The starting design is an 89-residue helical minibinder, modelled against a DUF4287 domain-containing protein.

Target sequence: MPQVKSRSESRISDAAVVRATGWTWDHWFRLLDARCATALTHREIVELVAEMTPRTSGWWQQMITVQYEQARGLRAPHERPDGFEISASKTVRVPVDRLYRAWSRRQTRDAWLPEPALDVRKAKKERSMRIAWPDGRTNVDVHFYATGDEKSRVSVQHGRLDDAEEAEACKRYWRERLASLKERLEG

Starting binder: SLDDLIDALRRNDRDAFLSLLKDMYREVFGDDDDDDDDDDDDDALDDDVQLFFNVLWYALVDEEGYDEDEARDLIRSAVRDAIFDIRNQ

Modelled complex:
Amino acid sequence: MPQVKSRSESRISDAAVVRATGWTWDHWFRLLDARCATALTHREIVELVAEMTPRTSGWWQQMITVQYEQARGLRAPHERPDGFEISASKTVRVPVDRLYRAWSRRQTRDAWLPEPALDVRKAKKERSMRIAWPDGRTNVDVHFYATGDEKSRVSVQHGRLDDAEEAEACKRYWRERLASLKERLEG
Amino acid sequence: SLDDLIDALRRNDRDAFLSLLKDMYREVFGDDDDDDDDDDDDDALDDDVQLFFNVLWYALVDEEGYDEDEARDLIRSAVRDAIFDIRNQ
Repeated sequence: MPQVKSRSESRISDAAVVRATGWTWDHWFRLLDARCATALTHREIVELVAEMTPRTSGWWQQMITVQYEQARGLRAPHERPDGFEISASKTVRVPVDRLYRAWSRRQTRDAWLPEPALDVRKAKKERSMRIAWPDGRTNVDVHFYATGDEKSRVSVQHGRLDDAEEAEACKRYWRERLASLKERLEG
Repeated sequence: SLDDLIDALRRNDRDAFLSLLKDMYREVFGDDDDDDDDDDDDDALDDDVQLFFNVLWYALVDEEGYDEDEARDLIRSAVRDAIFDIRNQ
């Protein structure tokens, strides 16, 4: 059976956490499990981590806590402390002005984004757009990056989502739309 | 350090904040020099952004008492910009 790495797992190496704390991720997770940390709040887990490694920075104490919560399913996919948000991005072999125009000019946008009533609240040419989403409650922030003369990247953040199921659907939606955008601009 | 990063936020020094975020990211992930712009980079970038956002949000809101909306606004784009800059060096 082929081993398939989960796309939603953090990729922080054992080398990094051993340098910072002296223990591998597996060791940390076993220590926290032994203390029944799955029954604790985020703050309580942070306090427990701090007791175990008091000389480690607050940054690493928080990092260990979040990684543990993810590994033990205490955080749903795409869950942030203040709600659900997804990000999706795509690198496209065109200059950033062409990528931006595919979003800013309605006729060009209609070709790949089937949302007839986009409300662009703010735009900085070739840098960003803020869109009030047609559902009346979520917002989309779009960022544009020039990565070369004939390369650019667009990043979409769609936040204020209600739950993990909506977030997964939203991620799939944007992944498909951005793939269509890339195909149209490069084709 | 986290203390330095919070001090940069308190001074409203975005350049210092971004520089410190980049240092923290490199400490965790090292240099990733893959210049090949592939579709698979999207998921790895998103995972890194989510992790750093979560850690910083808790540090700002739970430990330093920042307003939740203010913290979200301050770190959301800064984390993305810092990680993007490193991954596209």

Binder helices 2 and 3 lay hydrophobic side chains against target Ile12, Trp59, Met63 and Val66. An aspartate-rich stretch of the binder faces target lysines and arginines, while helix 4 crosses the target's strands. All structures and binding outcomes here are computed predictions, with no experimental measurements behind them. Each trial alters the best design so far, called the parent sequence.

## Trial 1

The substitutions are E27W, D47E, F52Q and Y58S. Binder Glu27 grazes the target, Asp47 meets target Ser8, Phe52 meets target Trp59, and Tyr58 nestles among target His42, Val66, Arg75 and Pro81.

In this variant, the binder's predicted hold is far weaker. No reliable pose emerges, so new contacts are unknown. Removing two aromatic rings from the interface is a plausible cause.

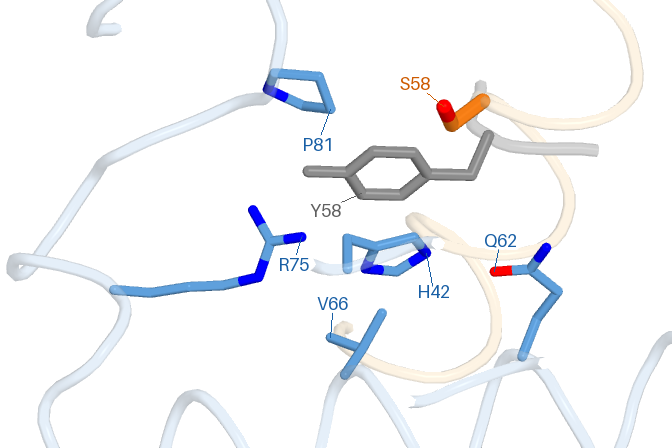
Y58S, overlaid on the parent's pose near target His42, Val66 and Arg75, with the old side chain gray, the new orange and target residues blue. Throughout, dashed lines are the polar contacts of just the one model drawn; the discussion ignores those that don't recur across predictions.

## Trial 2

D35E, D41S, F53Y and R76Y come together. Binder Asp35 and Asp41 make little contact, Phe53 rests on target Arg80, and Arg76 forms salt bridges with target Glu85 and Asp141.

With these introduced, the predicted verdict is little change, and the parent stays. Binder Tyr53 hydrogen-bonds to target Asp82, and Tyr76 to target Glu85, perhaps offsetting the lost salt bridges.

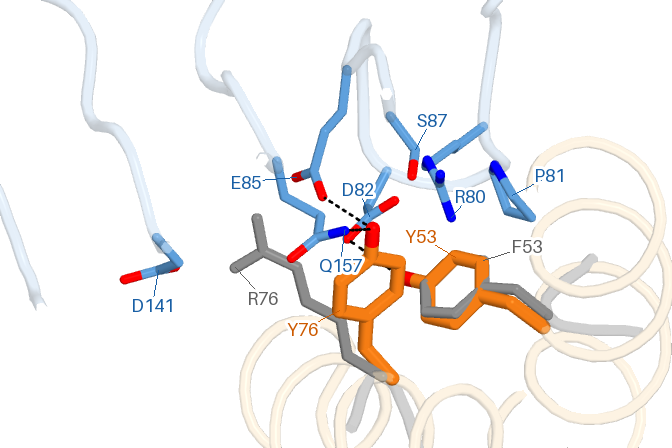
R76Y and F53Y near target Arg80, Asp82, Glu85 and Asp141.

## Trial 3

This trial combines E27D, Y58F, D69Y and F84K. Binder Glu27 is peripheral, Tyr58 hydrogen-bonds to target Arg75, Asp69 pairs with target Arg160, and Phe84 covers target Tyr145, Thr147 and Arg153.

Binding is computed to be weaker than the parent's. The pose shifts, and binder Asp27 gains a salt bridge to target Arg19. However, binder Phe58 lacks the hydrogen bond, Tyr69 makes no lasting contact, and Lys84 keeps only target Tyr145. Any of these losses could contribute.

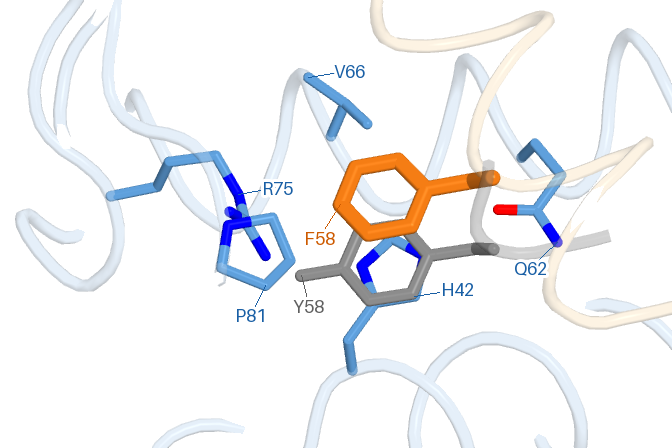
Y58F among target His42, Val66, Arg75 and Pro81.

## Trial 4

Here F29Y, A59S and D62S accompany R76Y. Binder Phe29 lies against target Arg11 and Ile12, Ala59 and Asp62 skim the surface, and Arg76 pairs with target Glu85 and Asp141.

The variant is expected to bind more weakly than the parent. Binder Tyr29 keeps its neighbours, both serines brush target Gln62, and Tyr76 trades salt bridges for hydrogen bonds. Since R76Y appeared in a neutral combination, the other substitutions may be responsible, though the contacts do not show how.

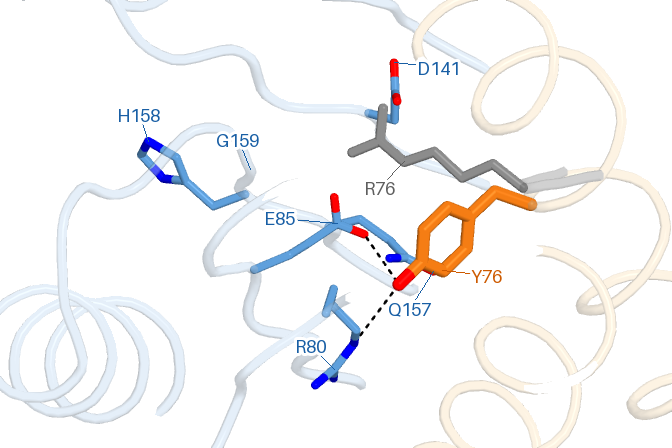
R76Y near target Arg80, Glu85, Asp141 and Gln157.

## Trial 5

The substitutions are E27K, D35Q, F52L and L56F. Binder Glu27 lightly touches target Arg19 and Trp60, Asp35 has no stable partner, and Phe52 and Leu56 both contact target Trp59.

The modelled variant engages the target less strongly than the parent does. Binder Leu52 and Phe56 still reach that tryptophan. Binder Lys27 brings positive charge near target Arg19, which may be unfavorable, but its effect is not isolated.

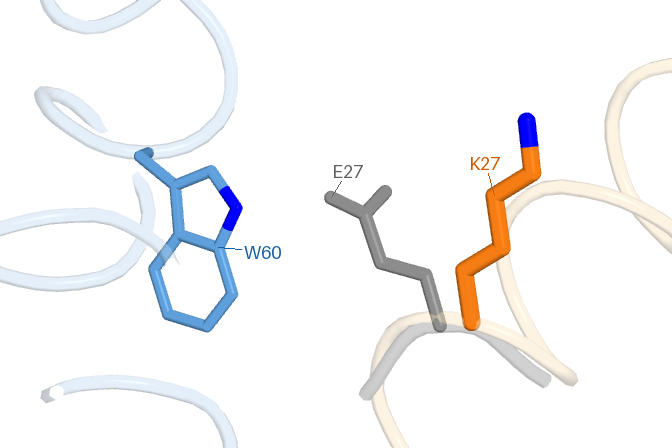
E27K beside target Trp60.

## Trial 6

D41A acts alone, in helix 3, where binder Asp41 only grazes target Arg153.

Predicted affinity rises, and D41A enters the parent sequence. Ala41 has no persistent target contact. Elsewhere, binder Asp37 switches from target Lys151 to Arg93, and binder Arg80 trades a hydrogen bond to target Ser155 for one to Tyr145. The benefit is probably indirect: alanine favors helices and relieves charge crowding among aspartates.

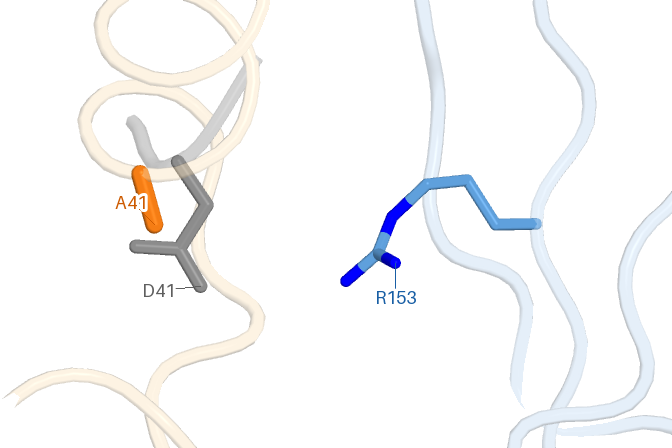
D41A beside target Arg153.

## Trial 7

D46Y, W57Y, R76K and F84V are combined. Binder Asp46 bonds to target Ser89 and Lys171, Trp57 covers target Pro81 and Asp82, Arg76 pairs with target Glu85 and Asp141, and Phe84 spans target Tyr145, Arg153 and Ser155.

In this variant, the computed hold is far weaker. Binder Tyr46 still hydrogen-bonds to target Ser89 but cannot form the salt bridge, Lys76 loses target Glu85, and Tyr57 and Val84 touch less of the surface. Lost charge pairing and reduced packing probably add up.

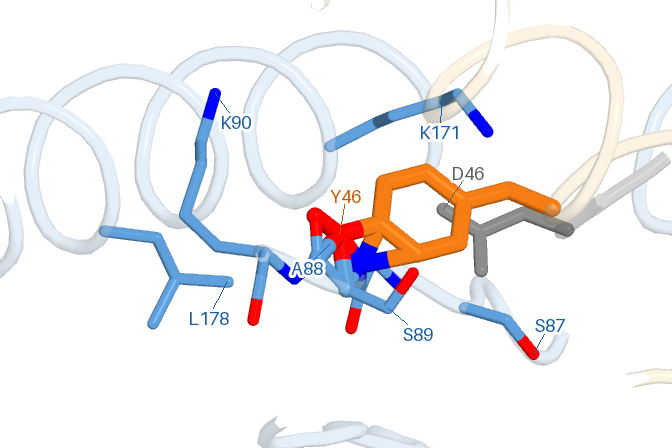
D46Y near target Ser87, Ser89 and Lys171.

## Trial 8

V28T, L45F, Y58F and R76K are combined. Binder Val28 touches target Ile12, Trp59 and Trp60, Leu45 meets target Arg153, Tyr58 hydrogen-bonds to target Arg75, and Arg76 pairs with target Glu85 and Asp141.

With these introduced, the prediction is improvement, and all four are carried forward. Binder Thr28, shaped like valine, keeps its packing and adds a hydrogen bond to target Trp59. Phe45 lies on target Arg153, Phe58 adds target Gln62 while losing its hydrogen bond, and Lys76 retains target Glu85. Binder Asp38 also gains salt bridges to target Arg93 and Lys151. These new polar contacts may help, but no single substitution can take the credit.

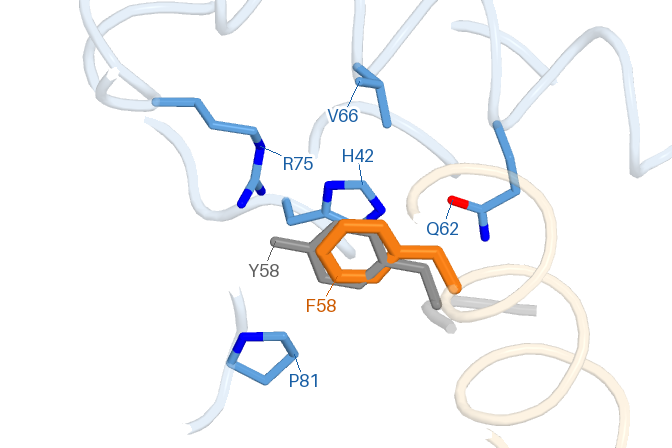
Y58F among target His42, Gln62, Val66 and Arg75.

## Trial 9

D48I replaces binder Asp48, which forms a salt bridge from helix 3 to target Arg11.

This variant's binding is predicted to be weaker than the parent's. Binder Ile48 leans on the arginine, and Asp47 takes over the salt bridge, while Asp46 loses target Lys171. Nonpolar contact seems a poor replacement for charge pairing here.

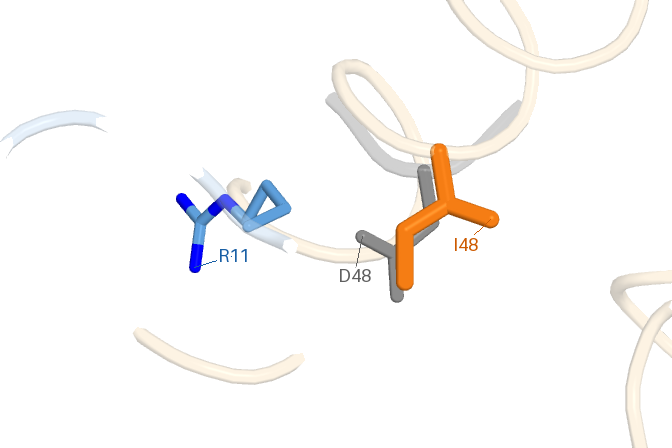
D48I beside target Arg11.

## Trial 10

This trial makes L2A, D31T, L51M and R80H. Binder Leu2 touches target Gly58, Asp31 has no steady partner, Leu51 meets target Ile12, Met63 and Gln67, and binder Arg80 hydrogen-bonds to target His143, Tyr145 and Gln157.

The variant is expected to bind far more weakly. Binder Ala2 and Thr31 stay clear of the target, and Met51 exchanges target Ile12 for Val66 and Gln70. Binder His80 hydrogen-bonds only to target Gln157, so its shorter reach is one likely contributor.

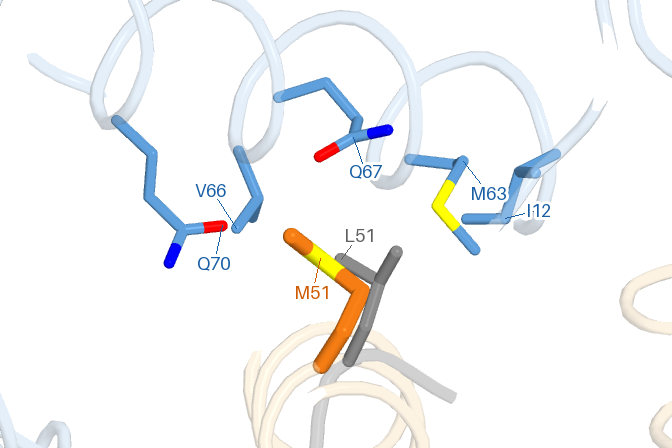
L51M among target Ile12, Met63, Val66, Gln67 and Gln70.

## Trial 11

The substitutions are F29V, F52L, L56Y and F58S. Binder Phe29 contacts target Arg11 and Ile12, Phe52 and Leu56 share target Trp59, and Phe58 sits among target His42, Gln62, Val66 and Arg75.

The modelled variant engages the target far less strongly. Binder Leu52 and Tyr56 keep the tryptophan contact, but Val29 loses its partners, and Ser58 retains just target His42 plus a hydrogen bond to Arg75. The small side chains probably cannot replace the rings' packing.

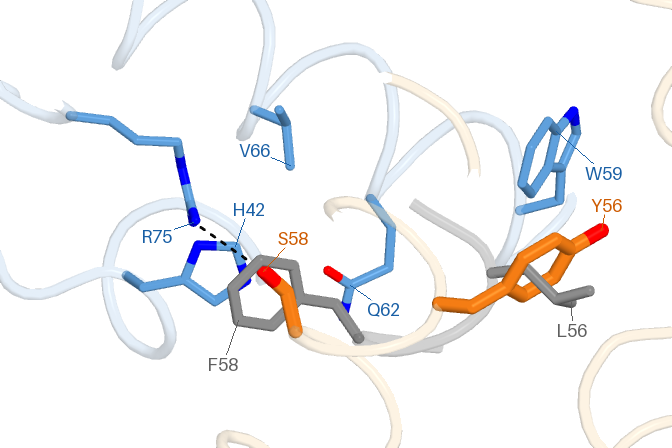
F58S and L56Y near target His42, Trp59, Val66 and Arg75.

## Trial 12

N88W changes the end of helix 4, where binder Asn88 skims target Thr147 and Arg153.

Predicted affinity falls sharply. Binder Trp88 settles against target Arg153, while binder Asp38 loses target Thr91, Arg93 and Lys151. The bulky ring may disturb how the acidic stretch sits.

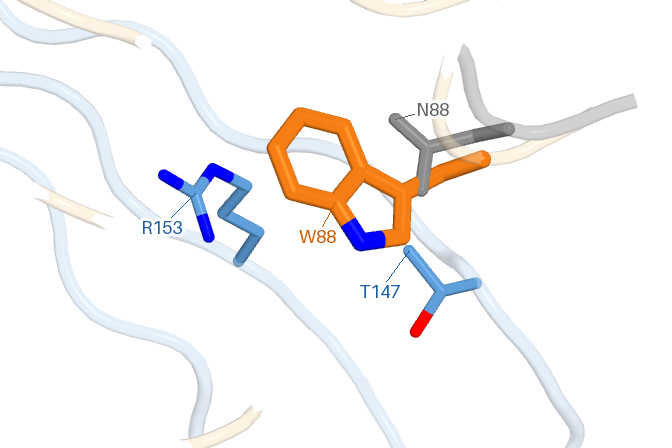
N88W beside target Thr147 and Arg153.

## Trial 13

R80E reverses the charge of binder Arg80, which lies along target His143, Tyr145 and Gln157 and hydrogen-bonds to each.

In this variant, the predicted hold is far weaker. Binder Glu80 bonds only to target Ser155, and binder Asp38 loses its salt bridges. Like histidine, glutamate seems to lack the reach and hydrogen-bond donors that suit these strands.

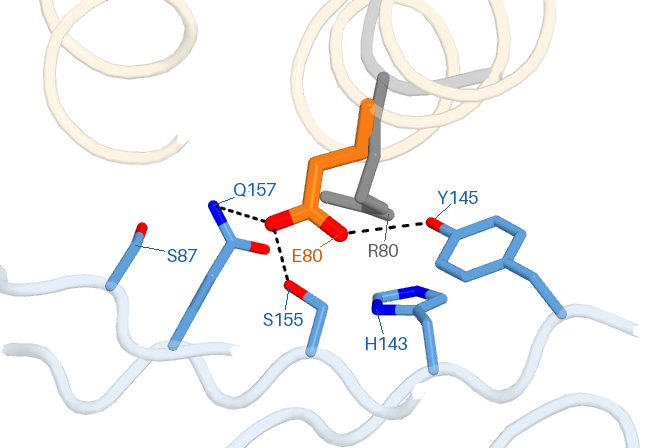
R80E near target His143, Tyr145, Ser155 and Gln157.

## Trial 14

D62G alters binder Asp62 in helix 3, which now forms a salt bridge with target Arg43.

With glycine introduced, the computed verdict is impaired binding. Binder Gly62 makes no lasting contact, and neighbouring Glu63 loses its hydrogen bond to target Gln62. The missing charge and a more flexible helix could both matter.

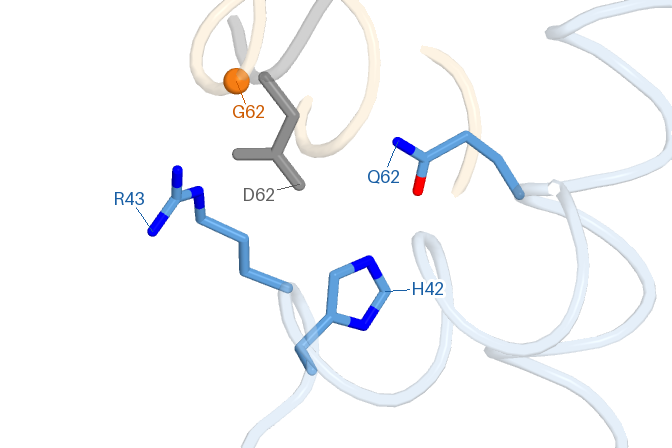
D62G near target His42, Arg43 and Gln62.

## Trial 15

D62E lengthens the same binder side chain, the partner of target Arg43, by one methylene group.

Binding is computed to be far weaker than the parent's. Binder Glu62 makes a backbone hydrogen bond to that arginine but no salt bridge, and binder Asp46 loses target Lys171. Geometry apparently matters alongside charge, though the contacts do not clearly explain why glutamate fares worse than glycine.

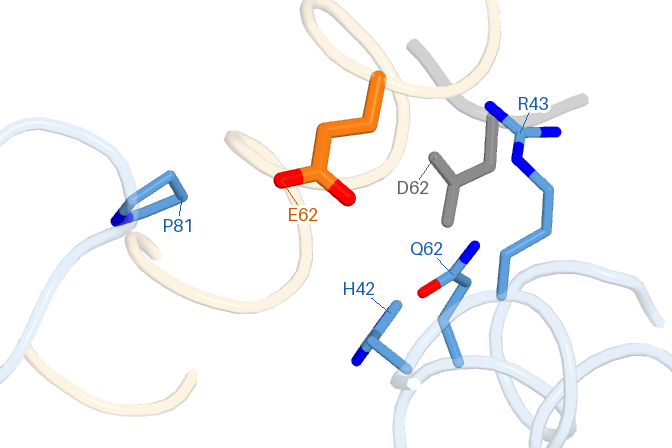
D62E near target His42, Arg43, Gln62 and Pro81.

## Trial 16

F45M, Q50L, F52Y and F84L come together. Binder Phe45 rests on target Arg153, Gln50 brushes target His78 and Glu85, Phe52 meets target Trp59, and Phe84 covers target Tyr145 and Thr147.

The variant is expected to bind far more weakly. Binder Met45 keeps its partner, Leu50 contacts target His78 and Arg80, and Tyr52 adds target Met63. However, binder Leu84 loses target Thr147, and binder Thr28 its hydrogen bond. These mixed changes do not readily explain so large a drop.

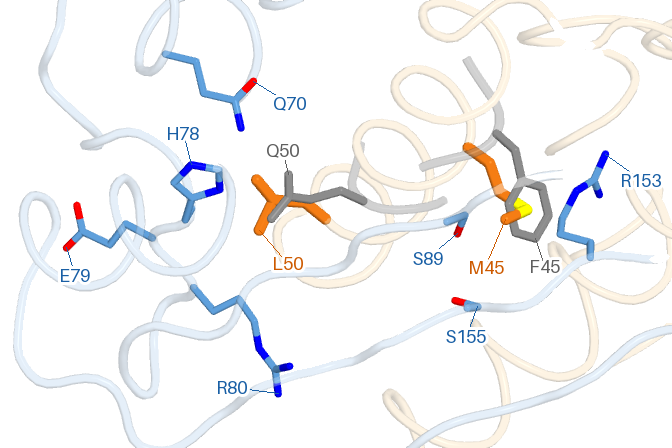
Q50L and F45M near target His78, Arg80 and Arg153.

## Trial 17

F45Y adds a hydroxyl to binder Phe45, whose ring lies against target Arg153.

The modelled variant engages the target far less strongly. Binder Tyr45 only grazes target Ser89, Tyr145, Arg153 and Ser155, and binder Asp38 loses its salt bridges. The hydroxyl may be hard to accommodate without displacing the ring.

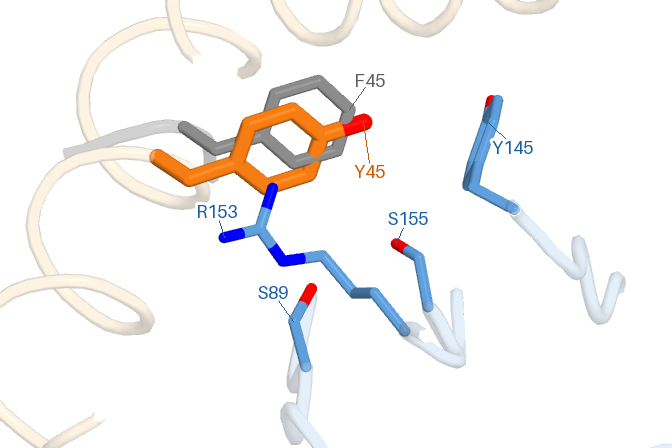
F45Y among target Ser89, Tyr145, Arg153 and Ser155.

## Trial 18

D31S changes binder Asp31, a loop residue with no persistent target contact.

Predicted affinity is about level, and the parent is kept. Binder Ser31 also stays clear, although binder Phe29 loses touch with target Arg11. This loop position probably contributes little.

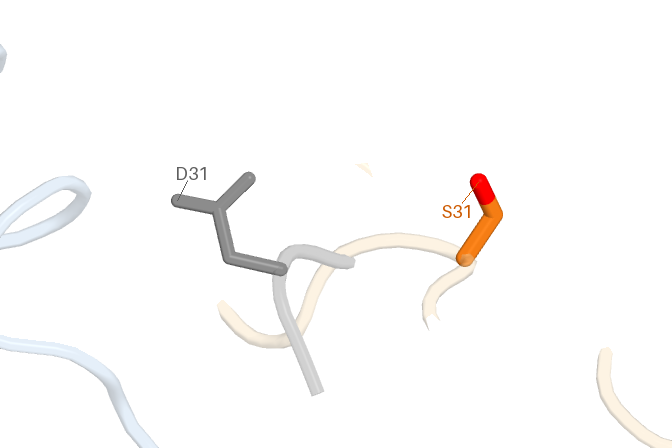
D31S, with the parent overlaid on the variant's pose and no target residue near enough to draw.

## What the target wants

The best design comes from trial 8. It carries V28T, D41A, L45F, Y58F and R76K, and is predicted to bind far better than the start, through a confidently modelled interface.

Final binder: SLDDLIDALRRNDRDAFLSLLKDMYRETFGDDDDDDDDDDADDAFDDDVQLFFNVLWFALVDEEGYDEDEARDLIKSAVRDAIFDIRNQ

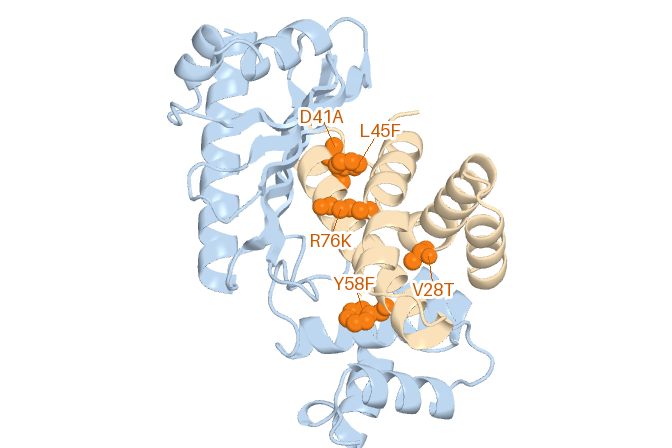
The final complex, with the target pale blue, the binder pale orange and the substituted side chains as orange spheres.

The predictions favor hydrophobic packing on the target's helices and nearby loops, supplied by binder Phe29, Leu51, Phe52, Val55, Leu56 and a ring at position 58, with Thr28 hydrogen-bonding to target Trp59. Against the target's strands, they favor phenylalanine at binder position 45, arginine at 80 and probably phenylalanine at 84, which was varied only in combinations.

They also favor binder aspartates facing positive charges: position 38 toward target Arg93 and Lys151, 46 toward target Lys171, 48 toward target Arg11, and 62 toward target Arg43. At binder position 41, where aspartate has no firm partner, alanine does better.

In the binder, single substitutions argue against tyrosine at 45, isoleucine at 48, glycine or glutamate at 62, glutamate at 80 and tryptophan at 88. Combinations also cast doubt on serine at 58. Even one added hydroxyl or methylene can cost much of the predicted affinity.